Q: What chemical problem does this site pose for a binder?

A: The target is a disease resistance R13L4/SHOC-2-like LRR domain-containing protein from Triticinae. Its strands present hydrophobic side chains and histidines beside loops rich in acids, so a binder must suit both greasy and charged surfaces. Every structure and outcome here is computed, with no experiment behind it.

Q: The target sequence is: EIEEDEEEFLSSICELGKAGLESLHIFVKEAADEYFERSWFPDPQCGLRELIIAGDSLSKVPTWVASLVNLEKLCISMDVINESDVEILRSLPSLRHLHIHVYEDDVESRAAMEKAMKEHPNRPTLVWYED

The starting nanobody, numbered sequentially along its chain, is: QVQLVESGGGLVQPGGSLRLSCAASGFTLRGYNVAWFRQAPGKEREGVSWLRASGGTTTYVDSVKDRFTISRHNANNTVYLQMNMLKPEDTAIYYCAAISVFDESPEPSAFFYWGQGTQVTVSS

A model of the two together, with the target as the first chain:
Amino acid sequence: EIEEDEEEFLSSICELGKAGLESLHIFVKEAADEYFERSWFPDPQCGLRELIIAGDSLSKVPTWVASLVNLEKLCISMDVINESDVEILRSLPSLRHLHIHVYEDDVESRAAMEKAMKEHPNRPTLVWYED
Amino acid sequence: QVQLVESGGGLVQPGGSLRLSCAASGFTLRGYNVAWFRQAPGKEREGVSWLRASGGTTTYVDSVKDRFTISRHNANNTVYLQMNMLKPEDTAIYYCAAISVFDESPEPSAFFYWGQGTQVTVSS
């Protein structure tokens, strides 16, 4: 788990994934949200299969998550789910398990995500964590 | 600065009560599973009570069930352990710890954030 400068952190994720790292746990602190919004794209050859982004919630799914083409399991804490978040998660080709902790739950957003996962080729298991 | 700080320990007679507090700063406990662990002299650290962030489910080790109550007060960013009917075997350093909402492991080795501990002594 990494609590240091996000830029150094993101640059090393891909190197670790290429070196065989399959699972990564990230704990988000109060000030880290804007670093996850940067247009940084890990190498598609990154072999990461499991990503857990926990701690304080994010305002959106980080855009670089869309580049993790081998990702099978995502656990993520969110303030709220937006339409763009659903699109990113729908696009993950290897996704099989999605665990979402949401602080500001919303029936329409939950329904949209559930529909997206049912329509997804792998039909990922979707687990909601509620306050 | 990320910090968990325990307080409320002390010396108490058998049958007495104490309330331990665990205050977090630098992060929000709401998104974490929180647990209390204890370590008696010469023994390994053991779990006492666990509070899940999702659903608020609480669990306890059998030896403290019905005597201890874990609770969370999100407005104060604090978790409490109310300890009633204390026994000499409850004497230990008590630690609070936090782990990802997604990780339900009860084991100390899985927890990321730890307090420095507060001593509880139950003695006649």

The first design makes the substitutions S54N and F102G. In the model, do they tighten or loosen the complex?

A: Binder Ser54 in CDR2 touches target Tyr129 and hydrogen-bonds to the Glu130 backbone. Binder Phe102 in CDR3 lies against target Ile52, Ala54, Cys75, Ile76, His99, His101 and Tyr129. The modelled complex loosens greatly, with no reliable pose. Glycine probably leaves that largely hydrophobic patch empty, though S54N may contribute.

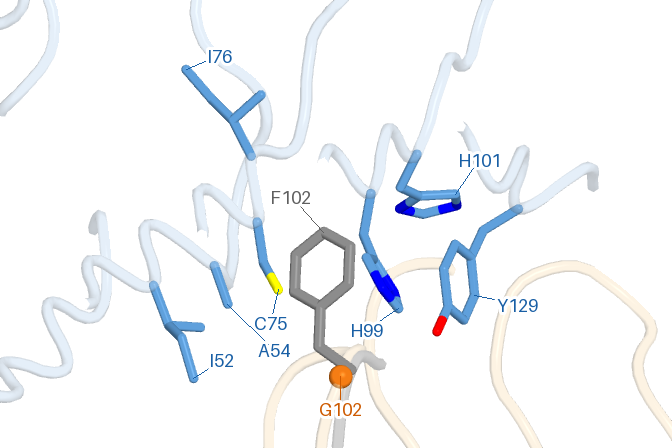
F102G laid onto the parent's pose near target Ile52, Cys75 and Tyr129, with the old side chain gray, the new residue orange and target residues blue. Only one of the repeated predictions is pictured each time, with dashes for its possible hydrogen bonds; the text goes by what most predictions agree on, which may be fewer bonds.

Q: How would S100A with Y113P change the interaction?

A: In the binder's CDR3, Ser100 touches target Phe27 and Tyr113 touches target Lys29. The pair is predicted to weaken it, leaving the pose uncertain. Proline removes an aromatic ring and may distort the loop's base.

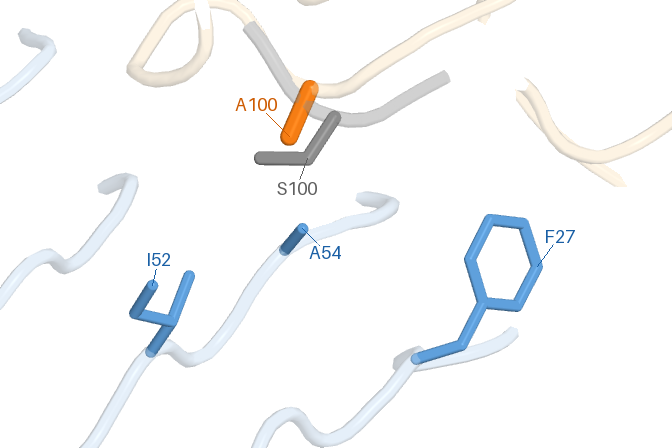
S100A near target Phe27, Ile52 and Ala54.

Q: Would R30W with F102Q disrupt binding?

A: Binder Arg30 in CDR1 rests on target Tyr103 and forms a salt bridge with Asp131, while binder Phe102 covers the hydrophobic patch. Yes, predicted binding is severely disrupted. With no dependable pose, I can only infer that losing the charge, the ring or both is costly.

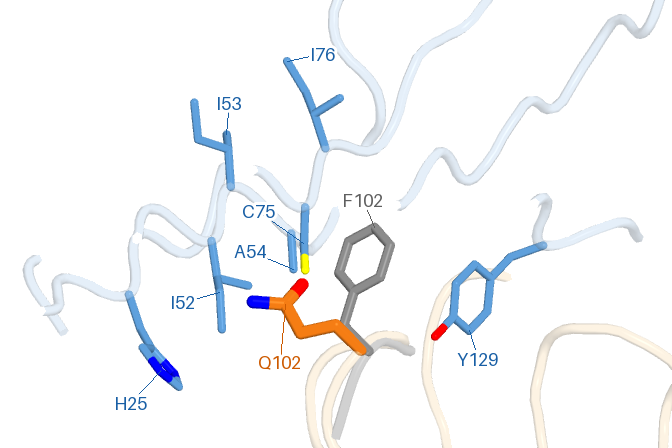
F102Q laid onto the parent's pose near target Ile52, Ile76 and Tyr129.

Q: In what direction, if any, would T28R, A53S and D103T move binding?

A: Binder Thr28 grazes target Asp56, binder Ala53 grazes target Glu130 and Asp131, and binder Asp103 has no lasting contact. Predicted binding moves downward and the pose becomes unreliable. Such faint contacts don't explain the loss.

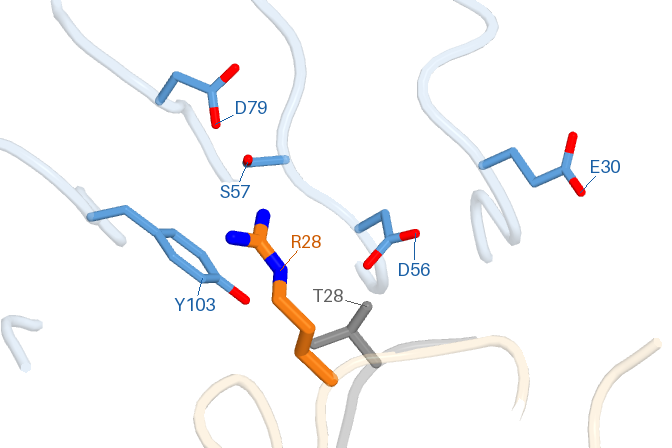
T28R near target Asp56, Asp79 and Tyr103.

Q: Is the S54I, F102Y, Y113H variant a stronger binder?

A: These replace the binder's contacts with the target's Glu130 backbone, hydrophobic patch and Lys29, respectively. No, it is predicted to be far weaker, without a settled pose. Tyrosine's hydroxyl may be awkward to bury, but the substitutions cannot be separated.

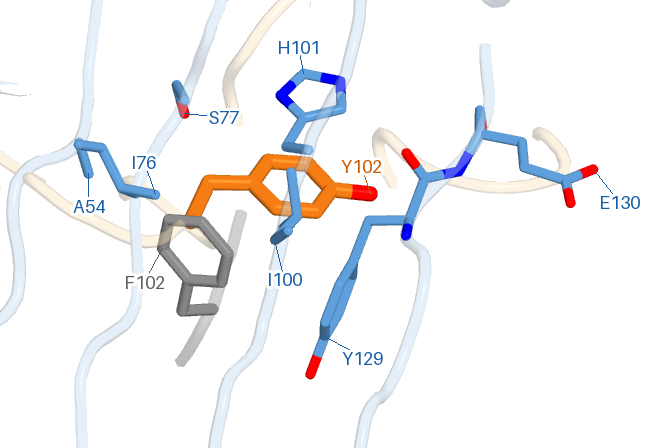
F102Y laid onto the parent's pose near target Ile76, Ser77 and Tyr129.

Q: Do F27K, Y32V and S100Y tighten or loosen the complex?

A: The binder's own Phe27 brushes target Asp56. Binder Tyr32 and Ser100 both touch the target's Phe27, and Tyr32 also meets target Gly55. The modelled complex loosens sharply and has no trustworthy pose. Tyrosine may crowd position 100, while lysine removes a ring that could support CDR1.

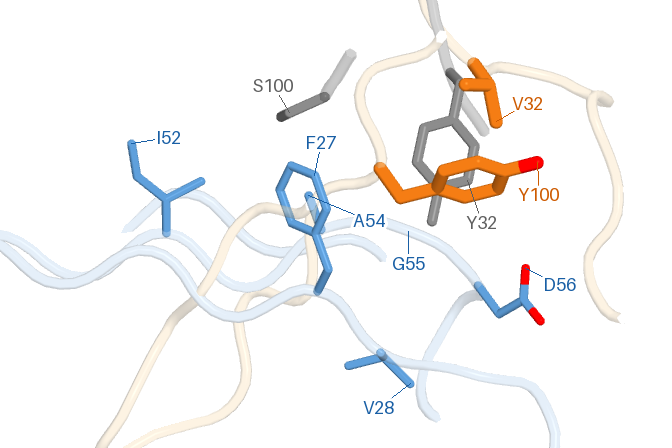
Y32V and S100Y laid onto the parent's pose near target Phe27, Gly55 and Asp56.

Q: How would T28R, D103T and F112K change the interaction?

A: Binder Thr28 and Asp103 make little or no contact, whereas binder Phe112 in CDR3 lies on target Phe27. They are expected to weaken it greatly, and no clear pose emerges. The drop exceeds that with A53S in place of F112K, suggesting that lysine is a poor partner for the target's ring.

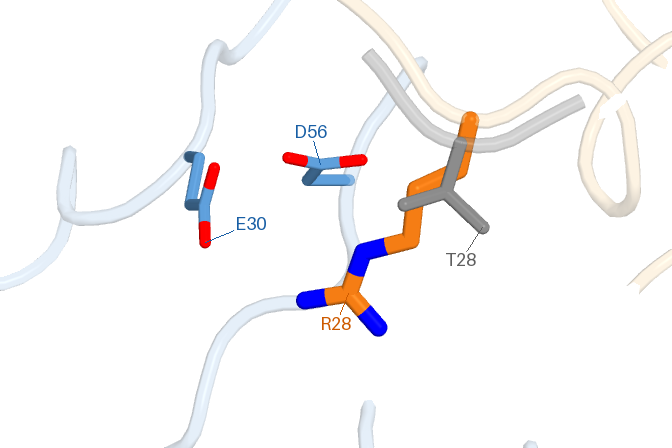
T28R near target Glu30 and Asp56.

Q: Would F27I, T28P and G31S disrupt binding?

A: In the binder's CDR1, Phe27 and Thr28 skim target Asp56, and Gly31 skims target Gly55, His101 and Tyr103. Yes, modelled binding is badly disrupted, with no secure pose. Little direct contact is at stake, so an altered loop shape is a plausible cause.

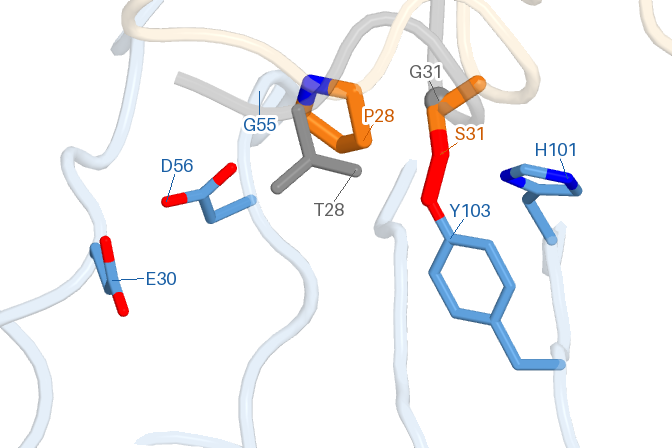
G31S and T28P near target Gly55, Asp56 and Tyr103.

Q: Which way would F102W with F112H move binding?

A: Binder Phe102 occupies the hydrophobic patch, and binder Phe112 meets target Phe27. Predicted binding stays about level, so the parent stays. Trp102 keeps the patch contacts, adds target Ile100 and hydrogen-bonds to Ser77, while binder His112 still meets target Phe27. Binder Arg30 trades target Asp131 for Asp79, binder Tyr32 bonds to target Asp56, and binder Ser54 loses its hydrogen bond. Gains and losses may cancel.

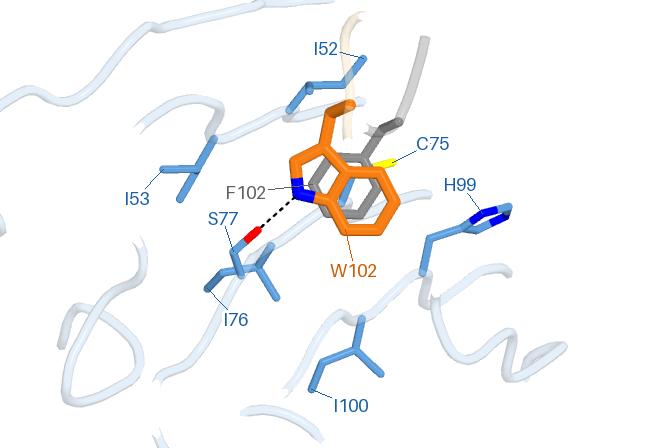
F102W among target Ile52, Ser77, His99 and Ile100.

Q: Is the S54K, F112M variant a stronger binder?

A: Binder Ser54 contacts target Tyr129 and Glu130, and binder Phe112 contacts target Phe27. No, it is predicted to bind about as well, and is not kept. Lys54 lies on target Val127 and Tyr129, and Met112 on target Phe27. A backbone bond to target Glu130 passes from binder Gly55 to Ala53, and binder Val2 leaves target Lys29. Both substituted positions seem to have some latitude.

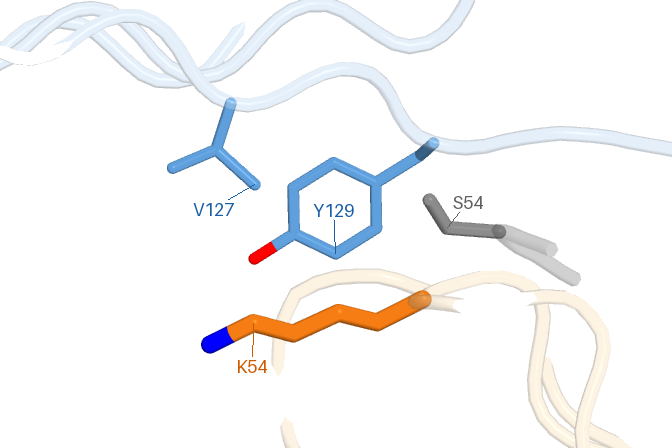
S54K near target Val127 and Tyr129, with the parent laid onto the new pose.

Q: Do T28K and Y32N tighten or loosen the complex?

A: Binder Thr28 only grazes target Asp56, and binder Tyr32 touches target Phe27 and Gly55. The modelled complex tightens, and this design becomes the parent. Lys28 gains a backbone hydrogen bond with target Asp56, and Asn32 stays against target Phe27. The new bond and a positive charge near acidic loops may help, though neither substitution is isolated.

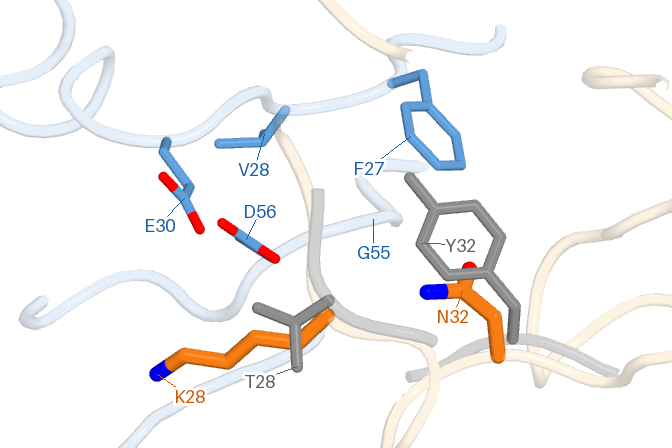
Y32N and T28K near target Phe27, Gly55 and Asp56.

Q: How would R30L, F102Y and Y113E change the interaction?

A: In this parent, binder Arg30 pairs with target Asp131, binder Phe102 covers the patch, and binder Tyr113 touches target Phe27. The prediction is a much weaker interaction with no convincing pose. Removing a positive charge and adding a negative one probably suits this acidic target poorly, and Tyr102 again accompanies a large loss.

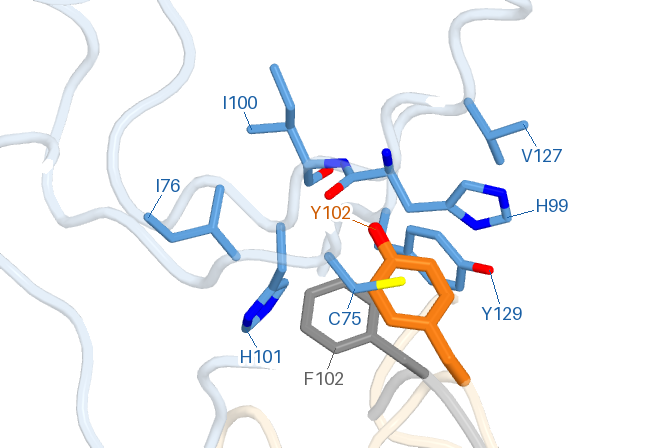
F102Y laid onto the parent's pose near target Cys75, His99 and Tyr129.

Q: Would S100D with D103T disrupt binding?

A: Binder Ser100 now just brushes target Ile52 and Ala54, and binder Asp103 has no stable partner. No, predicted binding is enhanced, and both substitutions carry forward. Asp100 hydrogen-bonds to target His25 and rests against Ala54, while Thr103 stays unengaged. The histidine bond is the likelier explanation, though removing the acid at 103 may offset the added charge.

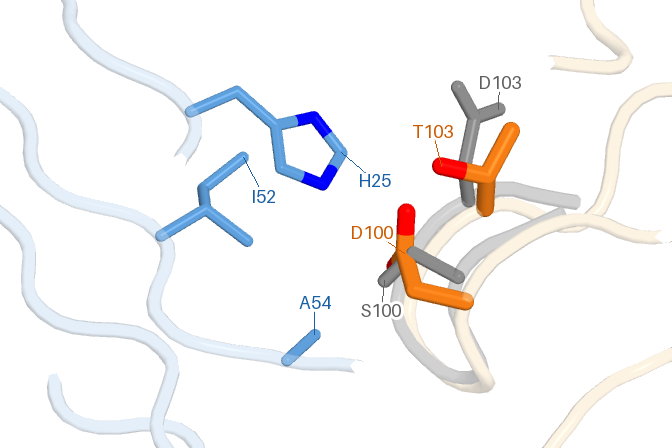
S100D and D103T, shown with target His25, Ile52 and Ala54.

Q: In what direction would K28R, L29F and N32Y move binding?

A: Binder Lys28 has its backbone bond with target Asp56, binder Leu29 has no persistent contact, and binder Asn32 here bonds to the backbone of target Gly55. Predicted binding moves upward, making this the parent. Arg28 lies on target Asp56 and Tyr103 and forms salt bridges with Asp79 and Glu104. Tyr32 touches target Phe27 and bonds to Asp56, while Phe29 stays out of contact. Binder Phe102 adds target Ser77 and Ile100, but CDR2 loses its bonds to target Glu130. The salt bridges plausibly compensate, yet Arg28 also appears in earlier, weaker designs, so its value may depend on its neighbours.

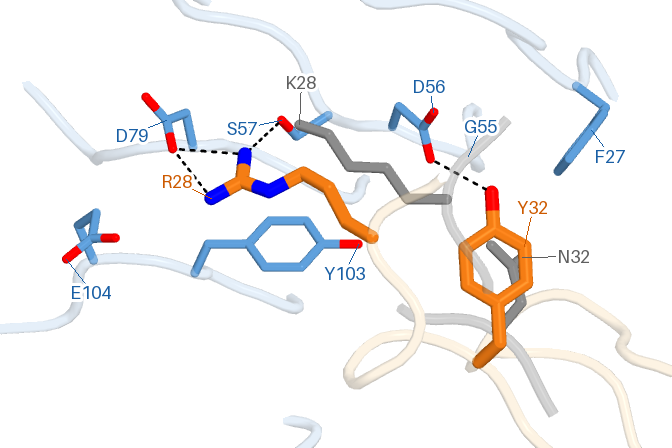
K28R and N32Y near target Phe27, Asp56, Asp79 and Glu104.

Q: Is the R30N, F102L, F112Y variant a stronger binder?

A: Binder Arg30 holds target Tyr103 and Asp131, binder Phe102 fills the patch, and binder Phe112 touches target His25 and Phe27. No, it is predicted to be far weaker, with an unresolved pose. Asparagine cannot form the salt bridge, and leucine may cover too little of the patch.

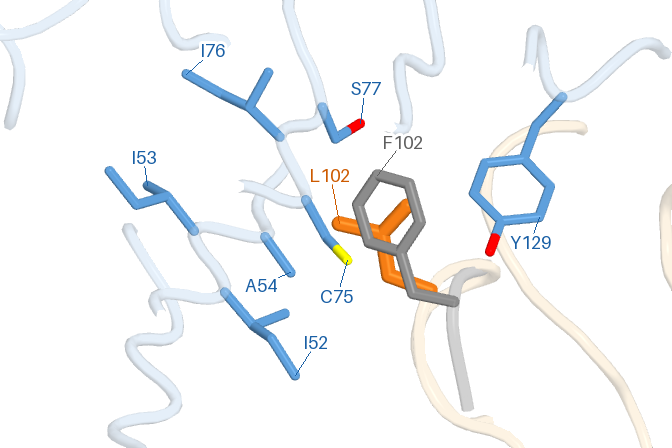
F102L near target Ile52, Cys75, Ile76 and Tyr129.

Q: Which design is best overall?

A: The one made by K28R, L29F and N32Y, which differs from the start by T28R, L29F, S100D and D103T. Its predicted binding is far better than the start's, although the interface is modelled with only moderate confidence.

Its sequence is: QVQLVESGGGLVQPGGSLRLSCAASGFRFRGYNVAWFRQAPGKEREGVSWLRASGGTTTYVDSVKDRFTISRHNANNTVYLQMNMLKPEDTAIYYCAAIDVFTESPEPSAFFYWGQGTQVTVSS

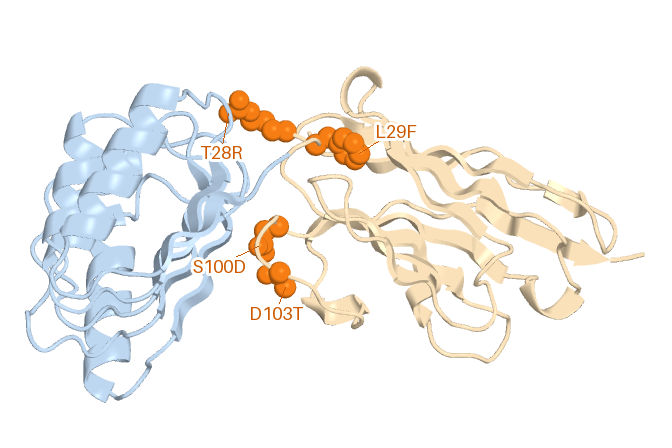
The final complex, with the target pale blue, the binder pale orange and side chains that differ from the start as orange spheres.

Q: What does this target want from a binder?

A: The predictions favor phenylalanine or tryptophan at binder position 102, over the strands' hydrophobic patch, with Val101 alongside on target His101 and Tyr129. They favor positive side chains at binder positions 28 and 30 for the acidic loops, and aspartate at 100 for target His25. Around target Phe27, they accept tyrosine or asparagine at binder position 32, phenylalanine, histidine or methionine at 112, and tyrosine at 113.

They argue against glycine, glutamine, leucine or tyrosine at binder position 102, lysine at 112, and replacing the binder's Phe27, Arg30 or Tyr113. All of this comes from combined substitutions, so each single preference remains an inference.